# Changing a nanobody against a DUF2442 domain-containing protein

The target was a bacterial DUF2442 domain-containing protein.

Target sequence: MLHLIDAKYVSDYRIWVSFDDGSDGVVNLSNLLKGPIFEPLKEFDQFKAFTVDPELETVVWSNGADLAPEFLKAHLEPNH

Starting nanobody, numbered sequentially along the chain: QVQLVESGGGLVQAGGSLRLSCAASGSVSDIELSGWYRQAPGKERELVAAIIMDNGRTYYADSVKGRFTISRDNAKNTVYLQMNSLKPEDTAVYYCAATVVTELKRYWGQGTQVTVSS

Structure prediction before any mutation:
Amino acid sequence: MLHLIDAKYVSDYRIWVSFDDGSDGVVNLSNLLKGPIFEPLKEFDQFKAFTVDPELETVVWSNGADLAPEFLKAHLEPNH
Amino acid sequence: QVQLVESGGGLVQAGGSLRLSCAASGSVSDIELSGWYRQAPGKERELVAAIIMDNGRTYYADSVKGRFTISRDNAKNTVYLQMNSLKPEDTAVYYCAATVVTELKRYWGQGTQVTVSS
């Protein structure tokens, strides 16, 4: 049910995300890039190259990694 | 800093149309995402429509799909909500919002009342 509207790189392994329920915020992924498909994303050039896939409506990388909108929302940083 | 001013609200009969405008001023080139929210009495503010400023991609809540259209005029720094086939359920205060990701901040307008009579 939850879909991602937009995402942008912020800094380090932090991305800003916006959802179709009207919420938004920043997720720090530095400790969440675990497993073989995510390991290449520890290189910043690879990490920053995510897109929002219009079909999946979530963050994807060219190597096939993706992150579910619910996962991203559950890991939003507290306000400031 | 971004300032947002809504206009275009009013009273309209069911089946009618209204066009809301949201004029932005200040650091308008920094806006990543613009949107319209609404809040009916006794309800939480909900997202109605959004537009991504750099590629023009749009989103609509299921309750308004096919009836509402969000658009923009970059020369006027204005975002619009065309509301057609209005229903009494659409009655709410409508708020324009703009997100500046470089500031990690969402700016809000003052709101404009839309009342749809049956």

All structures and changes in binding described here were predicted by computation, and none was measured.

## R57F, Y59F and L104Y

The first candidate combined R57F and Y59F in CDR2 with L104Y in CDR3, and was much less likely to bind than the starting design, by the model. The original side chains had rested against the target: R57 on P54, Y59 on I5 and D20, and L104 on V26. The candidate could not be placed reliably, so its contacts were unknown.

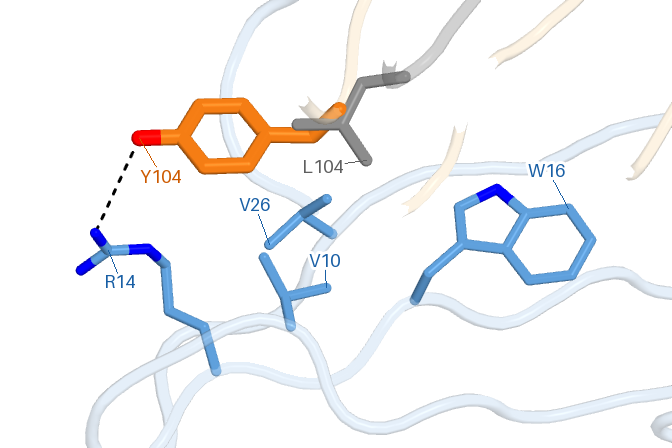
L104Y beside target V10, R14, W16 and V26, with the old side chain gray, the new one orange and target residues blue. Only one of the repeated predictions is pictured each time, with dashes for its possible hydrogen bonds; a bond that most other predictions lack is treated as absent in the text.

## L33Y, D54E and Y59H

With L33Y, D54E and Y59H, the predicted likelihood of binding fell sharply. In CDR1, L33 had lain against the target's W16, while D54 in CDR2 formed a salt bridge with target K8. Glutamate preserved that charge, but no dependable complex emerged to show whether the bridge survived.

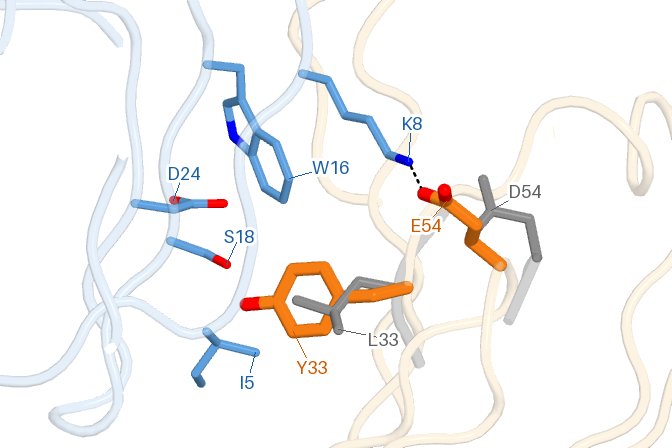
L33Y and D54E with target I5, K8, W16, S18 and D24.

## V101T and R106Y

Two CDR3 changes, V101T and R106Y, made modelled binding far less likely. V101 had touched target W16, and R106 had both a hydrogen bond to the backbone of target G22 and a salt bridge with D24. Tyrosine cannot supply that positive charge, a plausible cost, although the pose was too uncertain to check.

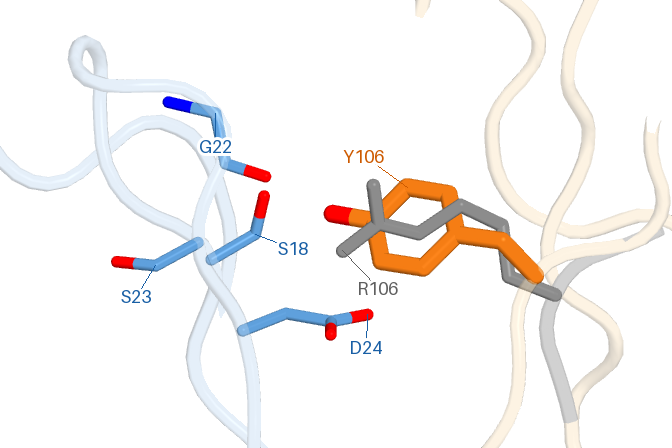
R106Y laid onto the earlier design's pose, near target S18, G22, S23 and D24.

## R57P and Y59L

The model rated R57P with Y59L much less likely to bind and found no trustworthy placement. Proline restricts the backbone, and leucine lacks the broad ring that had covered target I5 and D20. Either could have disturbed the fit of CDR2.

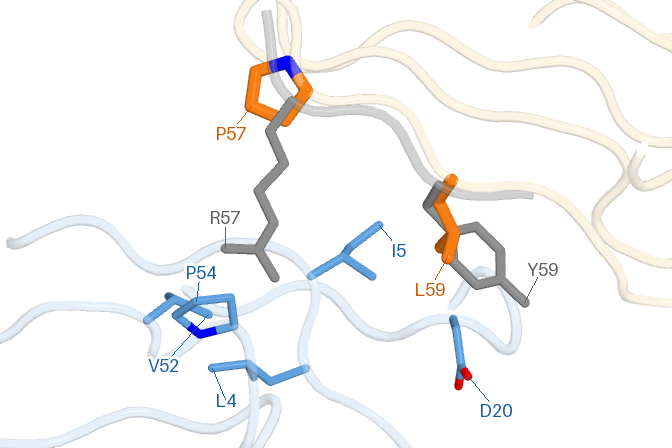
Y59L and R57P with target L4, I5, D20, V52 and P54.

## L33I and Y59F

L33I and Y59F also left the nanobody far less likely to bind, by the model. Both were conservative: one moved a branch in the side chain facing target W16, and the other removed a hydroxyl near target I5 and D20. With the pose unresolved, contacts offered no explanation.

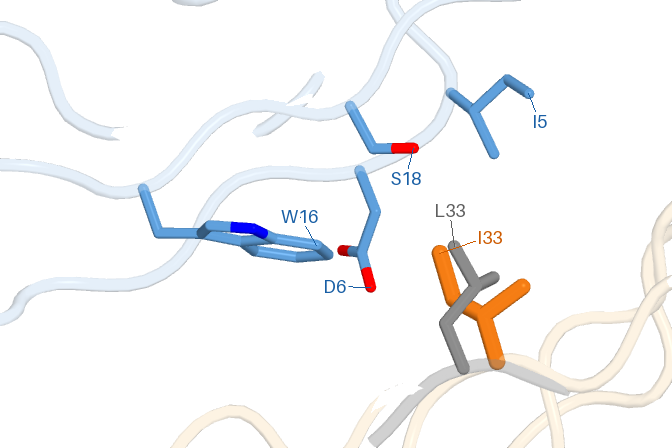
L33I among target I5, D6, W16 and S18.

## I52P, Y59W and R106K

A candidate carrying I52P, Y59W and R106K was more likely to bind, by the model, and became the incumbent. P52 still met target D6, and W59 covered target I5 and D20 with a larger ring. K106 kept the salt bridge to target D24 but lacked the hydrogen bond to G22, while the nanobody's A50 gained contact with target I5. Fuller burial of that hydrophobic residue may have helped, though no change was tested alone.

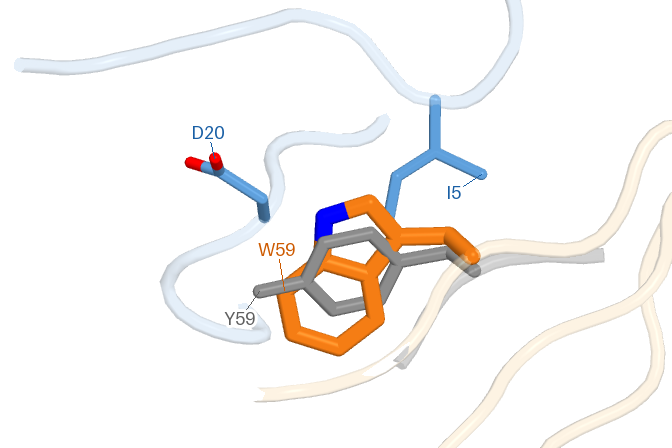
Y59W beside target I5 and D20.

## E32N and P52V

Adding E32N and P52V raised the predicted likelihood of binding, and this candidate took over as incumbent. E32 in CDR1 had touched target W16 and formed a salt bridge with K8, but it also sat near the negatively charged D6. Neutral N32 only grazed D6 and K8. V52 maintained the contact with target D6, while framework L47 lost touch with target D20. Relief of charge repulsion may have outweighed the lost contacts, but valine could also have contributed.

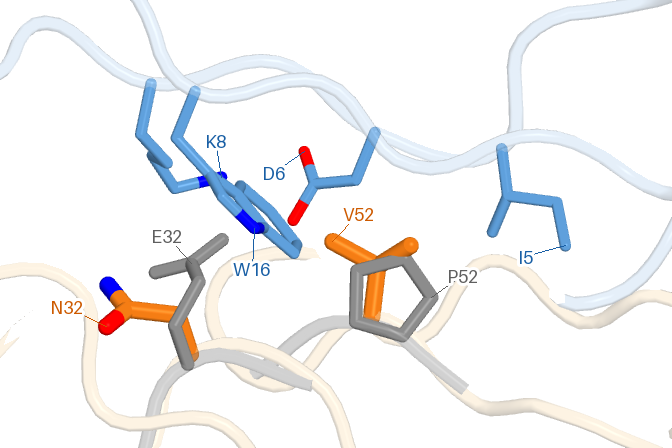
E32N and P52V with target I5, D6, K8 and W16.

## L33S

On its own, L33S made binding less likely in the model. Leucine had leaned on target W16, whereas the small, polar serine merely brushed D6. L104 also lost target V26, although L47 regained target D20. The result suggested that the exposed tryptophan benefited from a hydrophobic partner here.

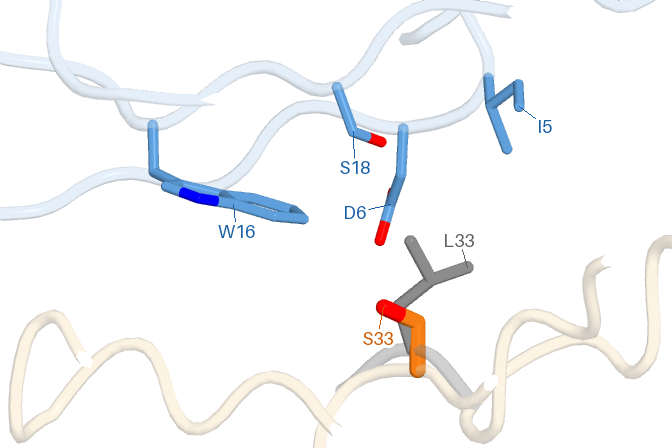
L33S near target I5, D6, W16 and S18.

## V52N, D54M and W59I

Predicted binding became much less likely with V52N, D54M and W59I, all in CDR2. They put a polar group beside target D6, removed the charge paired with K8, and shrank the cover over I5 and D20. The model gave no reliable complex, and the three effects could not be separated.

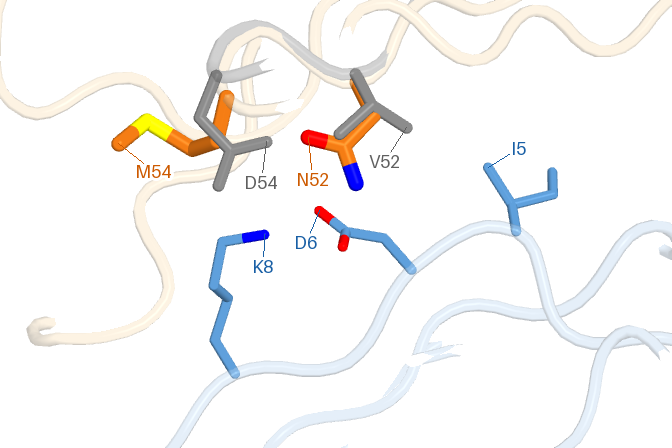
V52N and D54M laid onto the earlier design's pose, with target I5, D6 and K8.

## V52I, W59Y and T99I

The candidate with V52I, W59Y and T99I was less likely to bind than the incumbent, by the model. I52 reached target I5 as well as D6, and Y59 added a hydrogen bond to the backbone of target D20. In CDR3, I99 retained threonine's contact with target W16 but also pressed a nonpolar group against the charged D24, possibly at a cost. A50 lost target I5, and the nanobody's R57 lost a salt bridge it had formed with the target's E57.

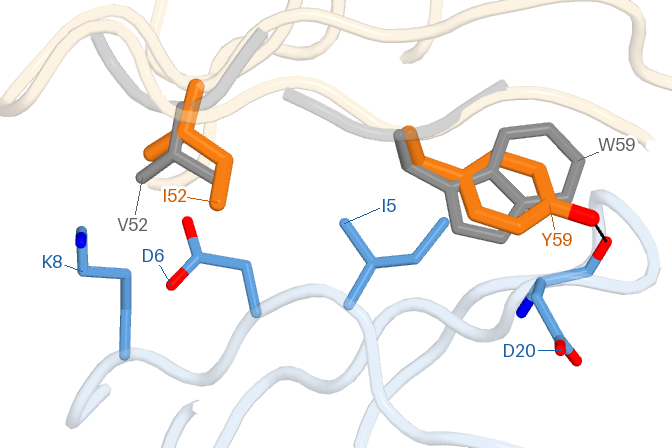
W59Y and V52I with target I5, D6, K8 and D20.

## N32K and T99Q

Together, N32K and T99Q greatly lowered the computed likelihood of binding. Where N32 had scarcely touched the target, K32 lay against its K8, bringing two positive side chains together. Q99 stayed on target W16, as threonine had. Repulsion was a possible cause, but the contacts did not settle it.

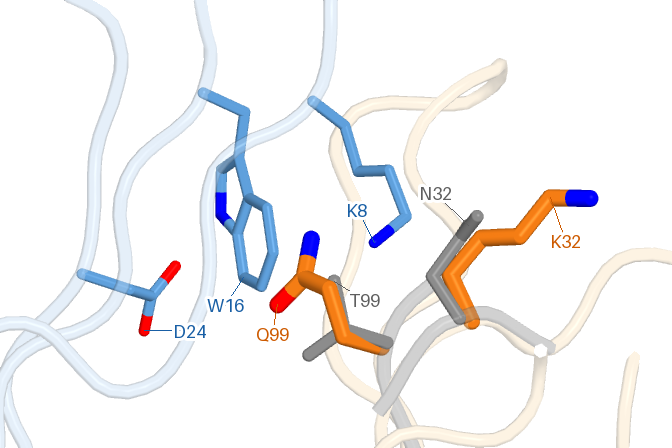
T99Q and N32K with target K8, W16 and D24.

## L33K, R57T and W59Y

By the model, L33K, R57T and W59Y produced a candidate far less likely to bind. K33 kept target W16 and added hydrogen bonds to S18 and the G22 backbone, plus a salt bridge with D24. However, T57 lost arginine's hydrogen bond to the target's I5 backbone and its bridge to E57. Y59 shifted from target I5 and D20 to D21 and G22, and A50 left I5 too. The new polar contacts apparently did not offset this loosening of CDR2.

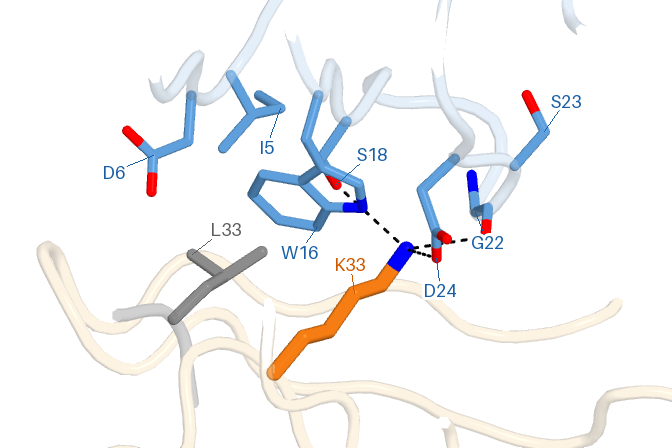
L33K among target I5, D6, W16, S18, G22, S23 and D24.

## T99N

The single change T99N made the nanobody more likely to bind, by the model, and was carried forward in a new incumbent. Asparagine preserved the contact with target W16 and added a hydrogen bond to D24. Its short amide seemed well suited to a spot between an aromatic ring and a carboxylate. L47 also recovered target D20, while R57 gave up its bridge to target E57.

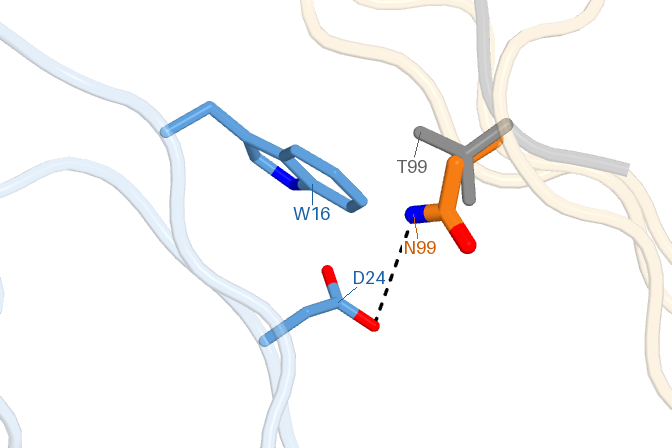
T99N beside target W16 and D24.

## L33Y, R57K and L104E

A candidate with L33Y, R57K and L104E came out much less likely to bind in the prediction. Y33 spread across target I5, D6, W16 and S18, and K57 kept the hydrogen bond to the I5 backbone. E104 left target V26 and formed a salt bridge with R14, but approached the like-charged E77. L47 and A50 lost target D20 and I5 respectively, and N99 lost its hydrogen bond to target D24. The bulky tyrosine or the new acid may have displaced these contacts.

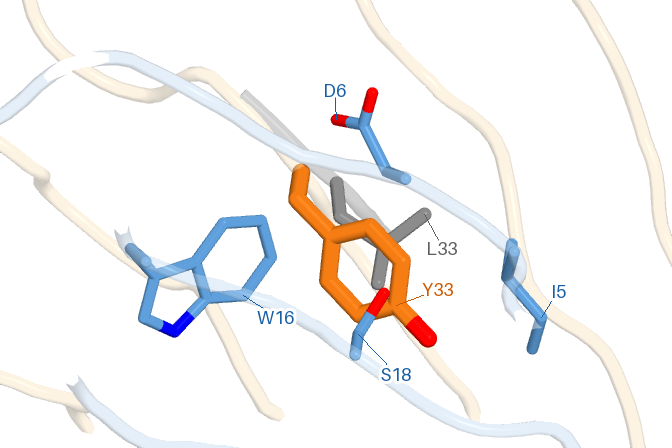
L33Y with target I5, D6, W16 and S18.

## N99R

N99R alone sharply reduced the modelled likelihood of binding. Arginine could in principle have paired with target D24, yet no credible pose was found. It was probably too long for the space where asparagine met both W16 and D24.

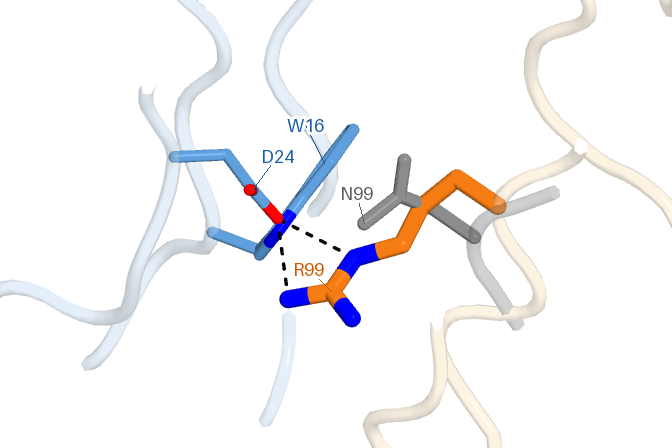
N99R near target W16 and D24.

## R57W

With R57W as its only change, the candidate was far less likely to bind, by the model. R57 had made a hydrogen bond to the backbone of target I5, whereas tryptophan rested on target P54 without that bond. The nonpolar contact appeared a poor substitute for a polar link to the strand.

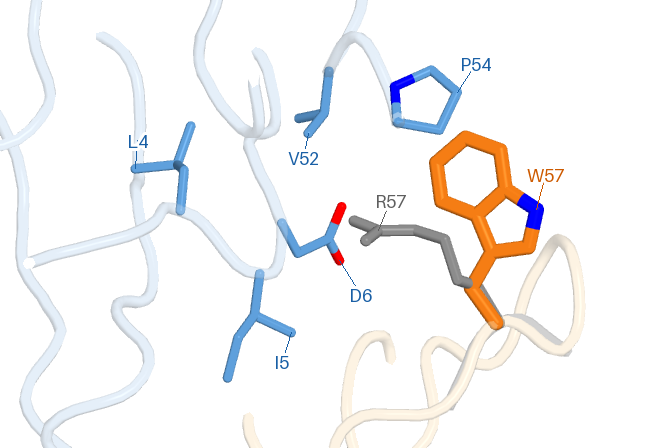
R57W with target L4, I5, D6, V52 and P54.

## R57V, N99M and L104W

Combining R57V, N99M and L104W made predicted binding much less likely. Valine and methionine removed the polar groups at positions that had bonded to target I5 and D24. Tryptophan added bulk where leucine had fitted against target V10 and V26. The placement was too doubtful to show which mattered most.

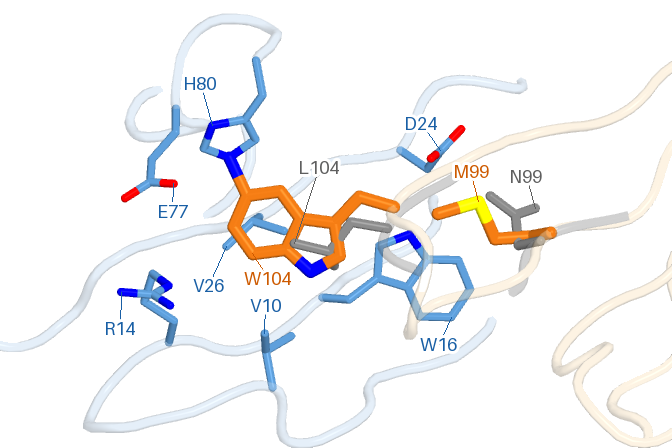
L104W and N99M with target V10, R14, W16, D24, V26, E77 and H80.

## L33I, D54E and R57N

The model judged the candidate with L33I, D54E and R57N less likely to bind, so the incumbent stood. I33 kept target W16 and reached I5, and E54 preserved the salt bridge with target K8. N57, however, made no consistent contact, and A50 lost target I5. The missing hydrogen bond from position 57 was again a plausible cost, although it was not isolated here.

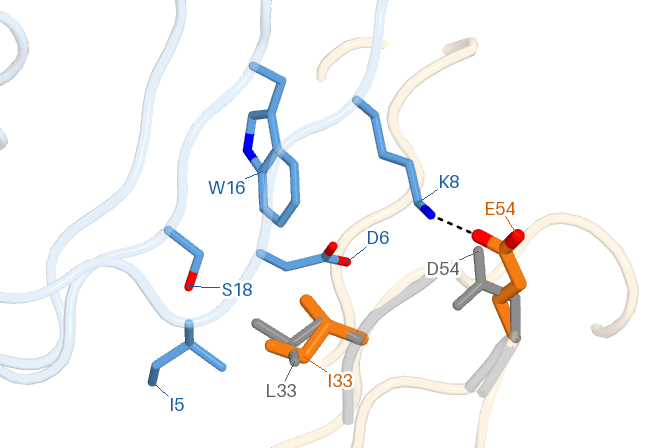
L33I and D54E with target I5, D6, K8, W16 and S18.

## What the predictions favored

The best design carried E32N, I52V (by way of proline), Y59W, T99N and R106K. By the model, it was much more likely to bind than the starting nanobody, and its interface was confidently predicted.

Final sequence: QVQLVESGGGLVQAGGSLRLSCAASGSVSDINLSGWYRQAPGKERELVAAIVMDNGRTWYADSVKGRFTISRDNAKNTVYLQMNSLKPEDTAVYYCAANVVTELKKYWGQGTQVTVSS

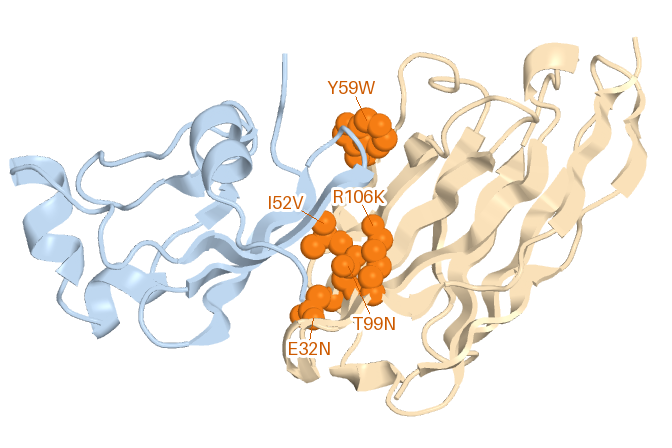
The whole final complex, with the target pale blue, the nanobody pale orange and side chains that differ from the start as orange spheres.

The predictions favored compact hydrophobic side chains on the target's exposed strands: L33 and V101 on W16, L104 on V10 and V26, and A50 and V52 by I5 and D6. The broad ring of W59 covered target I5 and the loop residue D20. From the framework, L47 met target D20 and G22, and Y37 hydrogen-bonded to the G22 backbone.

Polar positions needed the appropriate charge and reach. The acidic D54 paired with target K8, and the long R57 bonded to the target's I5 backbone. Target D24 took a hydrogen bond from the short amide of N99 and a salt bridge from K106, which in the final complex also bonded to the G22 backbone. Position 32 did best with a neutral residue, though it was only changed alongside others.

The clearest changes to avoid, each tested alone, were serine at 33, tryptophan at 57 and arginine at 99. More broadly, the predictions favored preserving the contacts around target I5, W16 and D24 over gaining new ones at their expense.